Q: The site features a glutamate on a strand, met by arginine, lysine and glutamine from an antibody Fv. The target is a DUF2188 domain-containing protein from Psychrobacter.

Target sequence: MNTKLSGNDLTLAMLERGDEQVWCAVSHKSAEHAMETIINVSSDFIMHIVAFEDGHFLCKEGGRWKYAIPIKKAELTQEEVGL

Starting Fv: VH: QVQLQQSGADLVRPGASVKLSCTASGFTITNNQMHWVKQRPEQGLEWIGRIFLLLGTTKYAPKFQDKATLTADTSSNTAYLQLSSLTSEDTAVYYCGRGIMFESWGQGTTLTVSS VL: DIVMTQSQKLMSTSVGDRVSITCKASQIIDRMLAWYQQKPGQSPKPLIYLASNRYTGVPDRFTGSGSGTDFTLTINNVQSDDLADYFCLQFYYTPRTFGAGTKLELK

This is the structural model for those sequences.
């Protein structure tokens, strides 16, 4: 049976595979709320998650979050920026 | 490859202190939680605590708060467990571990406290 | 502290059998549970993370299941190499806590 990892579980799996930090949208409320903060263009809730402890994700920037949903940091190629 | 190489077996007298080491290769200890665990046959595995240099924090299980001191040396990529005021209850195998899920374990260090 | 209970300390089995080892948490820990195998004189070997995910190199006959408080490690088609101690770890709360272990032996 195939179980697709998403949300908090995906963040944890990325840390397990050896990623020292994971770029995430974060929230105290829900995964859906975390995704809404991205849509609302609020980079203040984009954090580098480095651990999980006592029911919360710990981030490099400081602070603790209940939900952390991996995102891919946008990287522009030279083609995309006309270089 | 990720490896954790622990210091060798040690025989010490009651009342002494000891400092056990765990040297990492294949990753930097700075960016990873480094844990220590005590194992005895009748008491099983007990988490002692962890040091996390990236965030500058150390946590201990309450049972070990006055027994154990966790430190690290980034230049040698080595984590340390210091145990003080040793008693026969401290006779055990001690493991270091890396990561929130103990993804990697050291080979263990046997400590014997004997009068 | 969260108590992790493995109700069977010792399980006897035969090669080819299916065995299930249980672990129960005294509080809800979601999926923040891992399983380890330990043979005499060796350090623990990681088997399962996040309740059901196998580490690389772990045979498919090892499967993990559960969420919340009740967790199971199932070993299908037991091999002689699988005779070891098996224990769980919860990593939701500090202090991190381990089950007391289940020893798997022949017969």
């Amino acid at each position: 049976m195939n179980t697709k990892l998403s949300g908090n579980d995906l963040t944890l799996a990325m840390l397990e595979r050896g990623d020292e930090q994971v770029w995430c949208a974060v929230s105290h409320k829900s995964a859906e709320h975390a995704m809404e903060t991205i849509i609302n263009v609020s980079s203040d809730f984009i954090m580098h998650i480095v651990a999980f402890e006592d029911g919360h994700f710990l981030c490099k920037e400081g602070g603790r979050w209940k939900y952390a949903i991996p995102i891919k940091k946008a990287e522009l190629t030279q083609e995309e920026v006309g270089l | 490859q990720v490896q954790l190489q622990q210091s060798g077996a040690d025989l010490v007298r009651p009342g002494a202190s000891v400092k056990l080491s765990c040297t990492a290769s294949g990753f930097t200890i700075t960016n990873n939680q480094m844990h220590w665990v005590k194992q005895r046959p009748e008491q099983g595995l007990e988490w002692i605590g962890r040091i996390f240099l990236l965030l500058g924090t150390t946590k201990y299980a309450p049972k070990f708060q006055d027994k154990a001191t966790l430190t690290a040396d980034t230049s040698s990529n080595t984590a340390y467990l210091q145990l003080s005021s040793l008693t026969s209850e401290d006779t055990a195998v001690y493991y270091c571990g890396r990561g929130i899920m103990f993804e990697s374990w050291g080979q263990g260090t046997t400590l014997t406290v004997s009068s | 502290d969260i108590v992790m209970t493995q109700s069977q300390k010792l399980m006897s089995t035969s090669v080819g059998d299916r065995v299930s080892i249980t672990c129960k948490a005294s509080q809800i820990i979601d999926r923040m549970l891992a399983w380890y195998q330990q043979k005499p004189g060796q350090s623990p070997k990681p088997l399962i993370y996040l309740a059901s995910n196998r580490y690389t190199g772990v045979p498919d006959r090892f499967t993990g299941s559960g969420s919340g408080t009740d967790f199971t490690l199932t070993i299908n088609n037991v091999q002689s190499d699988d005779l070891a101690d098996y224990f769980c770890l919860q990593f939701y709360y500090t202090p991190r806590t381990f089950g007391a272990g289940t020893k798997l032996e022949l017969k």

How should I read the answers?

A: The structures are computed, as is every verdict on whether binding rises, falls or holds; nothing is measured. H: and L: mark the antibody's heavy and light chains, numbered sequentially along each, and unprefixed residues are the target's. That glutamate is Glu53, on a strand with Val50, Ala51 and Phe52. A helical surface carries Asp9, Leu12, Ala13 and Glu16. Each step is compared with the working design, the best so far.

Q: Say we engineer L:p.Arg31Tyr + L:p.Tyr92Phe into the binder. Gain, loss or no real change?

A: A large predicted loss. In CDR-L1, L:Arg31 forms a salt bridge with Asp9, which tyrosine cannot replace. In CDR-L3, L:Tyr92 lies against Phe52 and Gly55. The variant has no reliable placement, so blaming the missing charge is only an inference. The starting design stays.

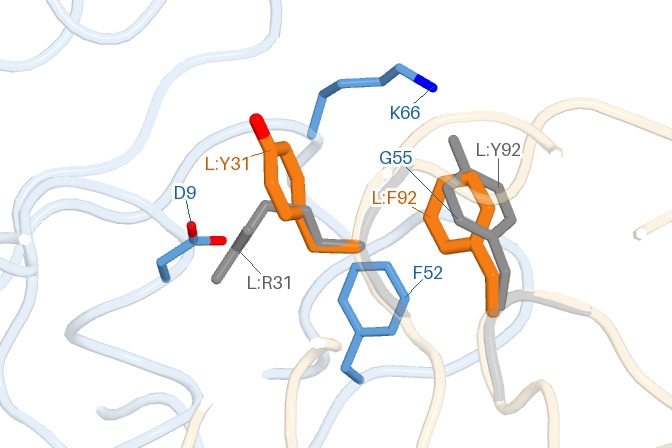
L:p.Arg31Tyr + L:p.Tyr92Phe overlaid on the earlier pose near Asp9, Phe52 and Gly55, with old side chains gray, new ones orange and target residues blue. The close-ups each come from a single predicted structure, whose polar contacts are dashed; the discussion ignores those that don't recur across predictions.

Q: Would L:p.Leu50Met + L:p.Tyr55Ala + L:p.Arg96Tyr be preferred over the working design?

A: No, the working design is predicted to bind better. L:Leu50 covers Asp9, Leu12 and Ala13, L:Tyr55 rests on Glu16, and L:Arg96 grazes Phe52 and Glu53. Shrinking the tyrosine and removing a positive charge near Glu53 could both hurt, but the variant's position is too uncertain to tell.

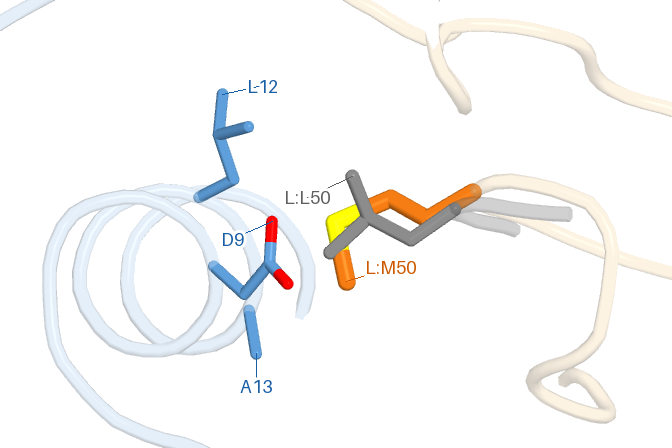
L:p.Leu50Met beside Asp9, Leu12 and Ala13.

Q: What's the effect of H:p.Leu54Phe + L:p.Thr94Phe?

A: Negative, and strongly so in the prediction. H:Leu54 in CDR-H2 touches Val50, while L:Thr94 hydrogen-bonds to Asp54 through both backbone and side chain. Phenylalanine lacks threonine's hydroxyl and adds bulk at both sites. Either might matter, as no dependable complex emerges.

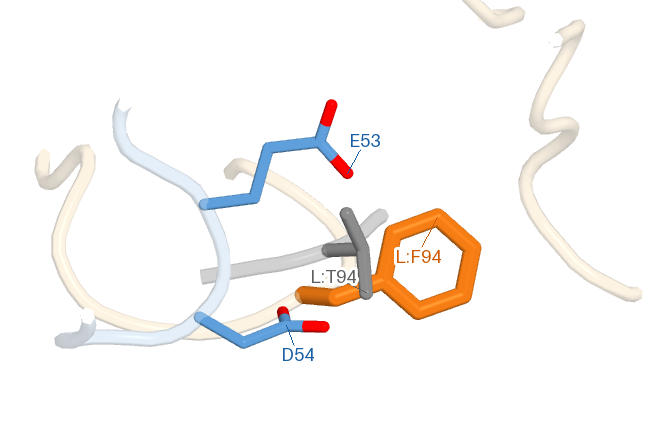
L:p.Thr94Phe beside Glu53 and Asp54.

Q: Up, down or flat: binding after H:p.Asn32Tyr + L:p.Tyr92Leu?

A: Up, as modelled, and this becomes the working design. In CDR-H1, H:Asn32 only brushes Glu20, whereas the longer tyrosine lies against Gly18 and Glu20 and hydrogen-bonds to the Gly18 backbone. L:Leu92 keeps the Phe52 contact and the backbone bonds to Asp54 and Gly55. Hydrogen bonds also appear at Glu16. Tyrosine's reach is a plausible cause, though neither substitution is tested alone.

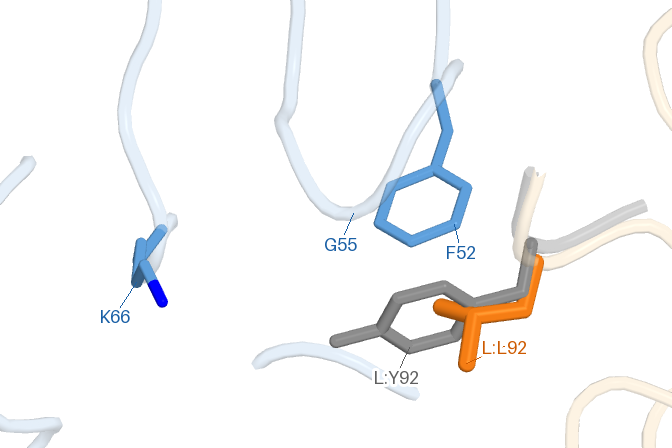
L:p.Tyr92Leu beside Phe52, Gly55 and Lys66.

Q: Tell me what L:p.Phe91Trp + L:p.Thr94Trp + L:p.Arg96Ser does to affinity.

A: It lowers predicted affinity sharply. L:Trp91 adds Leu12 to the old Phe52 contact, but L:Trp94 gives up the side-chain bond to Asp54, and L:Ser96 loses touch with the target. The antibody shifts, separating H:Lys59 from its salt bridge with Glu53 and H:Ile100 from Leu15 and Phe52. The tryptophans may crowd CDR-L3.

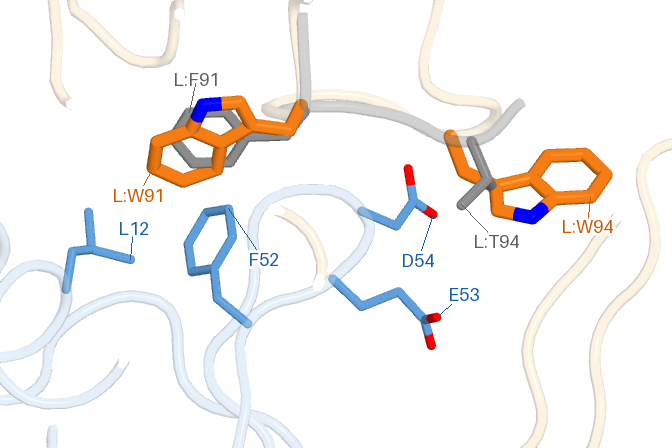
L:p.Phe91Trp + L:p.Thr94Trp beside Leu12, Phe52, Glu53 and Asp54.

Q: Say we introduce H:p.Arg50Tyr + H:p.Leu55Val. Gain, loss or no real change?

A: A large computed loss. H:Arg50 pairs its charge with Glu53, and H:Leu55 sits against Leu58. Tyrosine is neutral and valine is shorter, so both CDR-H2 contacts could suffer, although the variant cannot be placed with confidence.

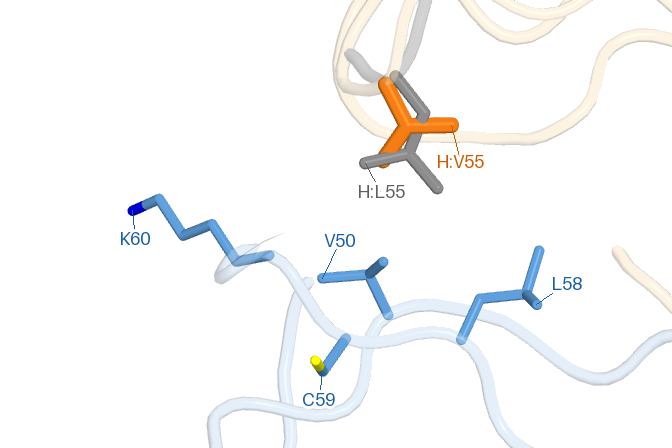
H:p.Leu55Val beside Val50, Leu58, Cys59 and Lys60.

Q: Would H:p.Arg98Tyr + L:p.Tyr93Phe be preferred?

A: No, the prediction favors the working design. H:Arg98 in CDR-H3 just reaches Gly18, and tyrosine there makes no lasting contact. L:Phe93 leans on Asp54 as the tyrosine does. These small differences explain little, though losing a positive charge near an acidic surface may contribute.

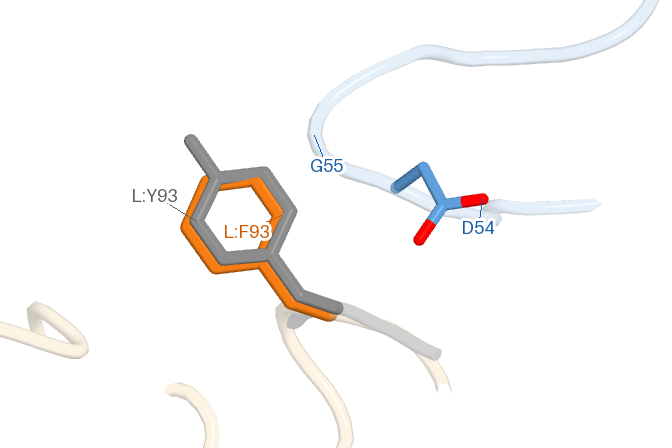
L:p.Tyr93Phe beside Asp54 and Gly55.

Q: What's the effect of H:p.Gln33Asn + L:p.Leu50Gln + L:p.Arg54Tyr?

A: Negative, by a wide predicted margin. H:Gln33 touches Ala51 and hydrogen-bonds to Glu53, which a shorter asparagine may not reach. Glutamine replacing L:Leu50 would put a polar group by Leu12, while L:Arg54 has no stable contact to lose. With no trustworthy pose, these remain possibilities.

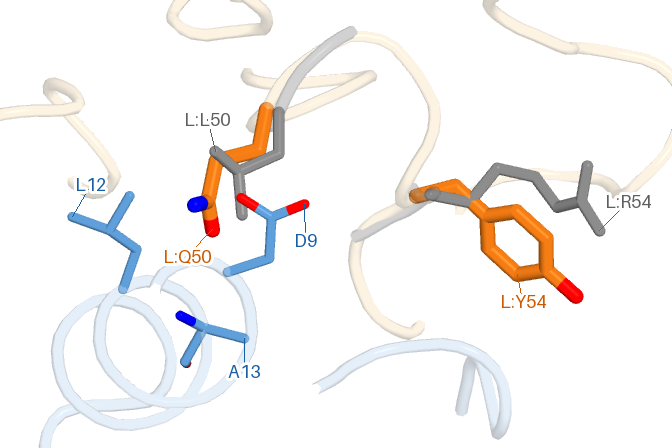
L:p.Leu50Gln + L:p.Arg54Tyr overlaid on the earlier pose near Asp9, Leu12 and Ala13.

Q: Up, down or flat after H:p.Arg50Tyr + L:p.Phe91Gly?

A: Far down, in the model. H:Tyr50 trades the salt bridge with Glu53 for a neutral hydrogen bond, and H:Gln33 loses its own bond to that glutamate. Glycine removes the ring that L:Phe91 sets against Phe52. Both charge pairing and nonpolar packing seem to weaken.

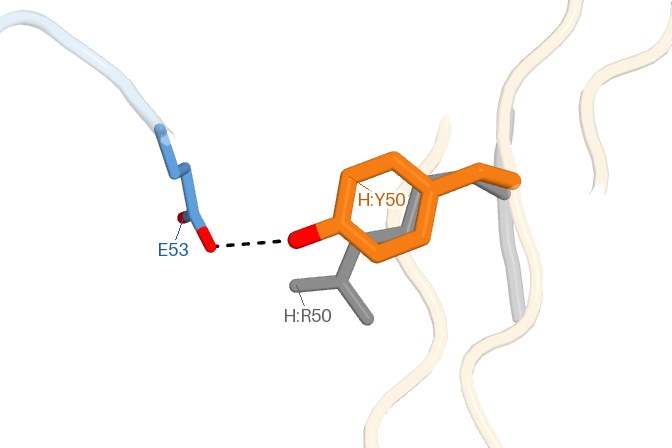
H:p.Arg50Tyr beside Glu53.

Q: Tell me what H:p.Asn31His + H:p.Glu103Ser does to affinity.

A: It raises predicted affinity, and both are carried forward. H:Glu103 holds a negative charge close to Glu16. Serine removes that charge, keeps the backbone bond and adds a side-chain hydrogen bond. H:Arg98 now bonds to the Glu16 backbone, and H:Ile100 and H:Met101 reach Leu12, though L:Tyr55 leaves Glu16. H:His31 still touches Glu20 but lacks asparagine's hydrogen bond. Relief of repulsion is a likely explanation, without being isolated.

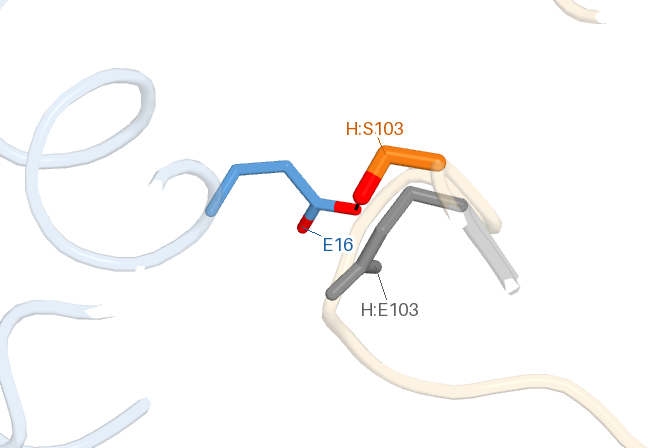
H:p.Glu103Ser beside Glu16.

Q: Say we add H:p.Ser103Pro + L:p.Leu50Met. Gain, loss or no real change?

A: A predicted loss. Proline, with neither a hydroxyl nor a backbone NH, touches Glu16 without serine's hydrogen bonds. Neighboring H:Phe102 also loses its backbone bond to Glu16, and H:Met101 leaves Leu12. L:Met50 adds Ala13 to leucine's contacts, which apparently does not compensate.

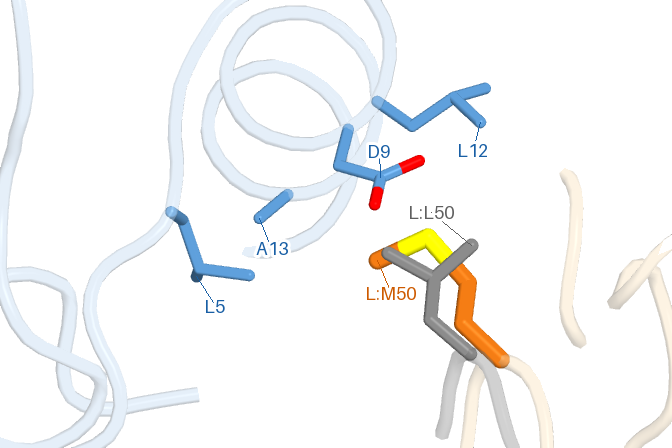
L:p.Leu50Met beside Leu5, Asp9, Leu12 and Ala13.

Q: Would L:p.Tyr55Thr + L:p.Phe91Tyr be preferred?

A: No; neither is predicted to bind better, so the working design stays. L:Tyr55 now rests on Leu83, and threonine does likewise. Either ring at L:91 only skims Phe52. L:Thr56 gains a bond to the Gly82 backbone while L:Leu50 loses Leu12, perhaps an even trade.

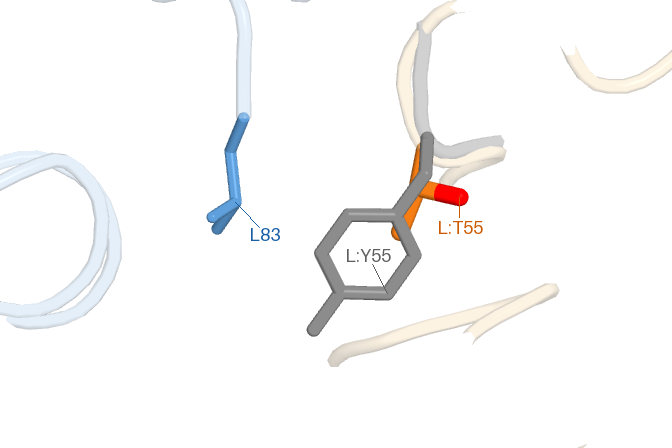
L:p.Tyr55Thr beside Leu83.

Q: What's the effect of L:p.Tyr49Asn + L:p.Thr94Ile?

A: Negative, and the computed drop is large. The framework residue L:Tyr49 lies against Leu83, while the smaller asparagine finds no regular partner. Isoleucine branches like threonine and keeps the backbone bond to Asp54, but has no hydroxyl for the side-chain bond. H:Lys59 also loses its salt bridge with Asp54, and L:Met32 comes off Phe52. Either substitution could be responsible.

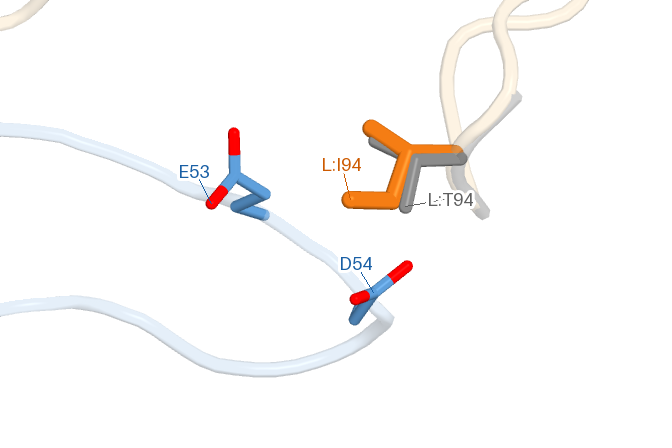
L:p.Thr94Ile beside Glu53 and Asp54.

Q: Up, down or flat after H:p.Arg50Tyr + H:p.Leu55Asp?

A: Steeply down, by prediction. Tyrosine again offers Glu53 a hydrogen bond in place of a salt bridge, though L:Arg96 now pairs with that charge. Aspartate is a poor match for nonpolar Leu58 and scarcely meets it. H:Phe52 also leaves Val50, and H:Ile100 leaves Ala51. Every H:Tyr50 variant so far fares much worse, which suggests arginine matters, but each carries another substitution.

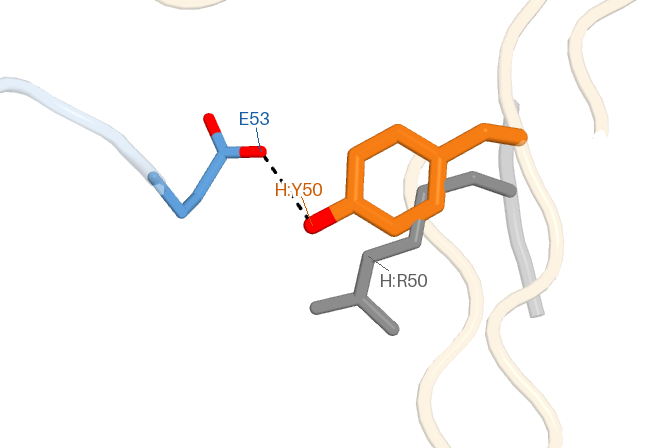
H:p.Arg50Tyr beside Glu53.

Q: Tell me what H:p.Gln33Phe + H:p.Phe102Ile + L:p.Tyr49Trp does to affinity.

A: It raises modelled affinity, giving a new working design. Where L:Tyr49 meets only Leu83, tryptophan's broader ring spans Leu5, Ala13, Gln78 and Leu83. H:Phe33 exchanges glutamine's bond to Glu53 for packing against Ala51 and Glu53. H:Ile102 gives up the backbone bond to Glu16, and L:Thr94 loses its packing on Glu53 and Asp54. The added aromatic coverage probably outweighs these losses, but the credit cannot be divided.

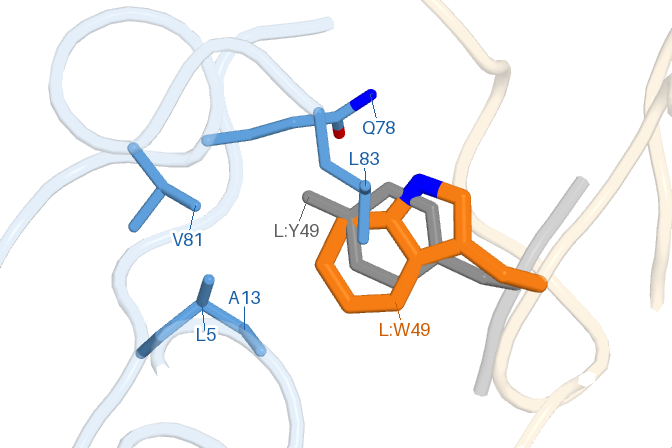
L:p.Tyr49Trp beside Leu5, Ala13, Gln78, Val81 and Leu83.

Q: Say we engineer in H:p.Phe33Trp + H:p.Ile102Thr. Gain, loss or no real change?

A: A predicted loss, so the working design stands. Tryptophan covers the same Ala51 and Glu53 as phenylalanine. H:Thr102 restores the backbone bond to Glu16 and L:Thr94 regains its packing, but H:Ile100 slips off Leu12. That nonpolar contact may matter, though the contacts do not clearly explain the decline.

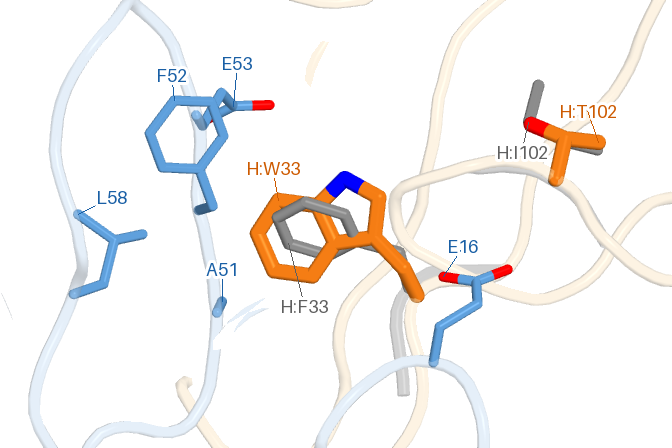
H:p.Phe33Trp + H:p.Ile102Thr beside Glu16, Ala51, Phe52, Glu53 and Leu58.

Q: Which design comes out best overall?

A: The one carrying H:p.Asn31His + H:p.Asn32Tyr + H:p.Gln33Phe + H:p.Phe102Ile + H:p.Glu103Ser + L:p.Tyr49Trp + L:p.Tyr92Leu. It is predicted to bind far better than the start, with a confidently modelled interface.

Final Fv: VH: QVQLQQSGADLVRPGASVKLSCTASGFTITHYFMHWVKQRPEQGLEWIGRIFLLLGTTKYAPKFQDKATLTADTSSNTAYLQLSSLTSEDTAVYYCGRGIMISSWGQGTTLTVSS VL: DIVMTQSQKLMSTSVGDRVSITCKASQIIDRMLAWYQQKPGQSPKPLIWLASNRYTGVPDRFTGSGSGTDFTLTINNVQSDDLADYFCLQFLYTPRTFGAGTKLELK

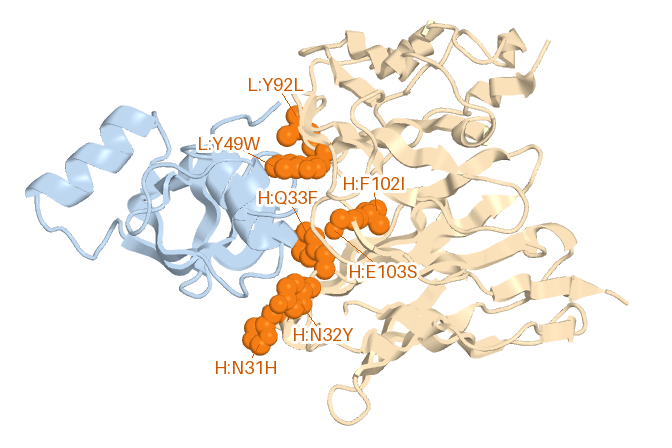
The final complex, with the target pale blue, the binder pale orange and side chains that differ from the start as orange spheres.

Q: What does this target want from a binder?

A: The predictions favor positive or hydrogen-bonding partners for its acidic residues. That means H:Arg50 and H:Lys59 at Glu53, H:Lys59 and the small hydroxyl of L:Thr94 at Asp54, and L:Arg31 at Asp9. At Glu16 they favor neutral H:Ser103, supported by CDR-H3 backbone bonds.

Between these, they favor nonpolar cover: H:Ile100, H:Met101, L:Met32 and L:Leu50 around Leu12, L:Leu92 on Phe52, and H:Phe52, H:Leu54 and H:Leu55 over Val50, Ala51 and Leu58. Aromatics suit H:Tyr32 by Gly18, H:Phe33 by Ala51, and L:Trp49 across Leu5, Ala13 and Leu83.

Since substitutions always come in groups, the cautions are inferences. The predictions argue against removing salt bridges, placing an acid or proline at H:103, putting bulky nonpolar residues at L:94, and using short or polar side chains at H:55 or L:49.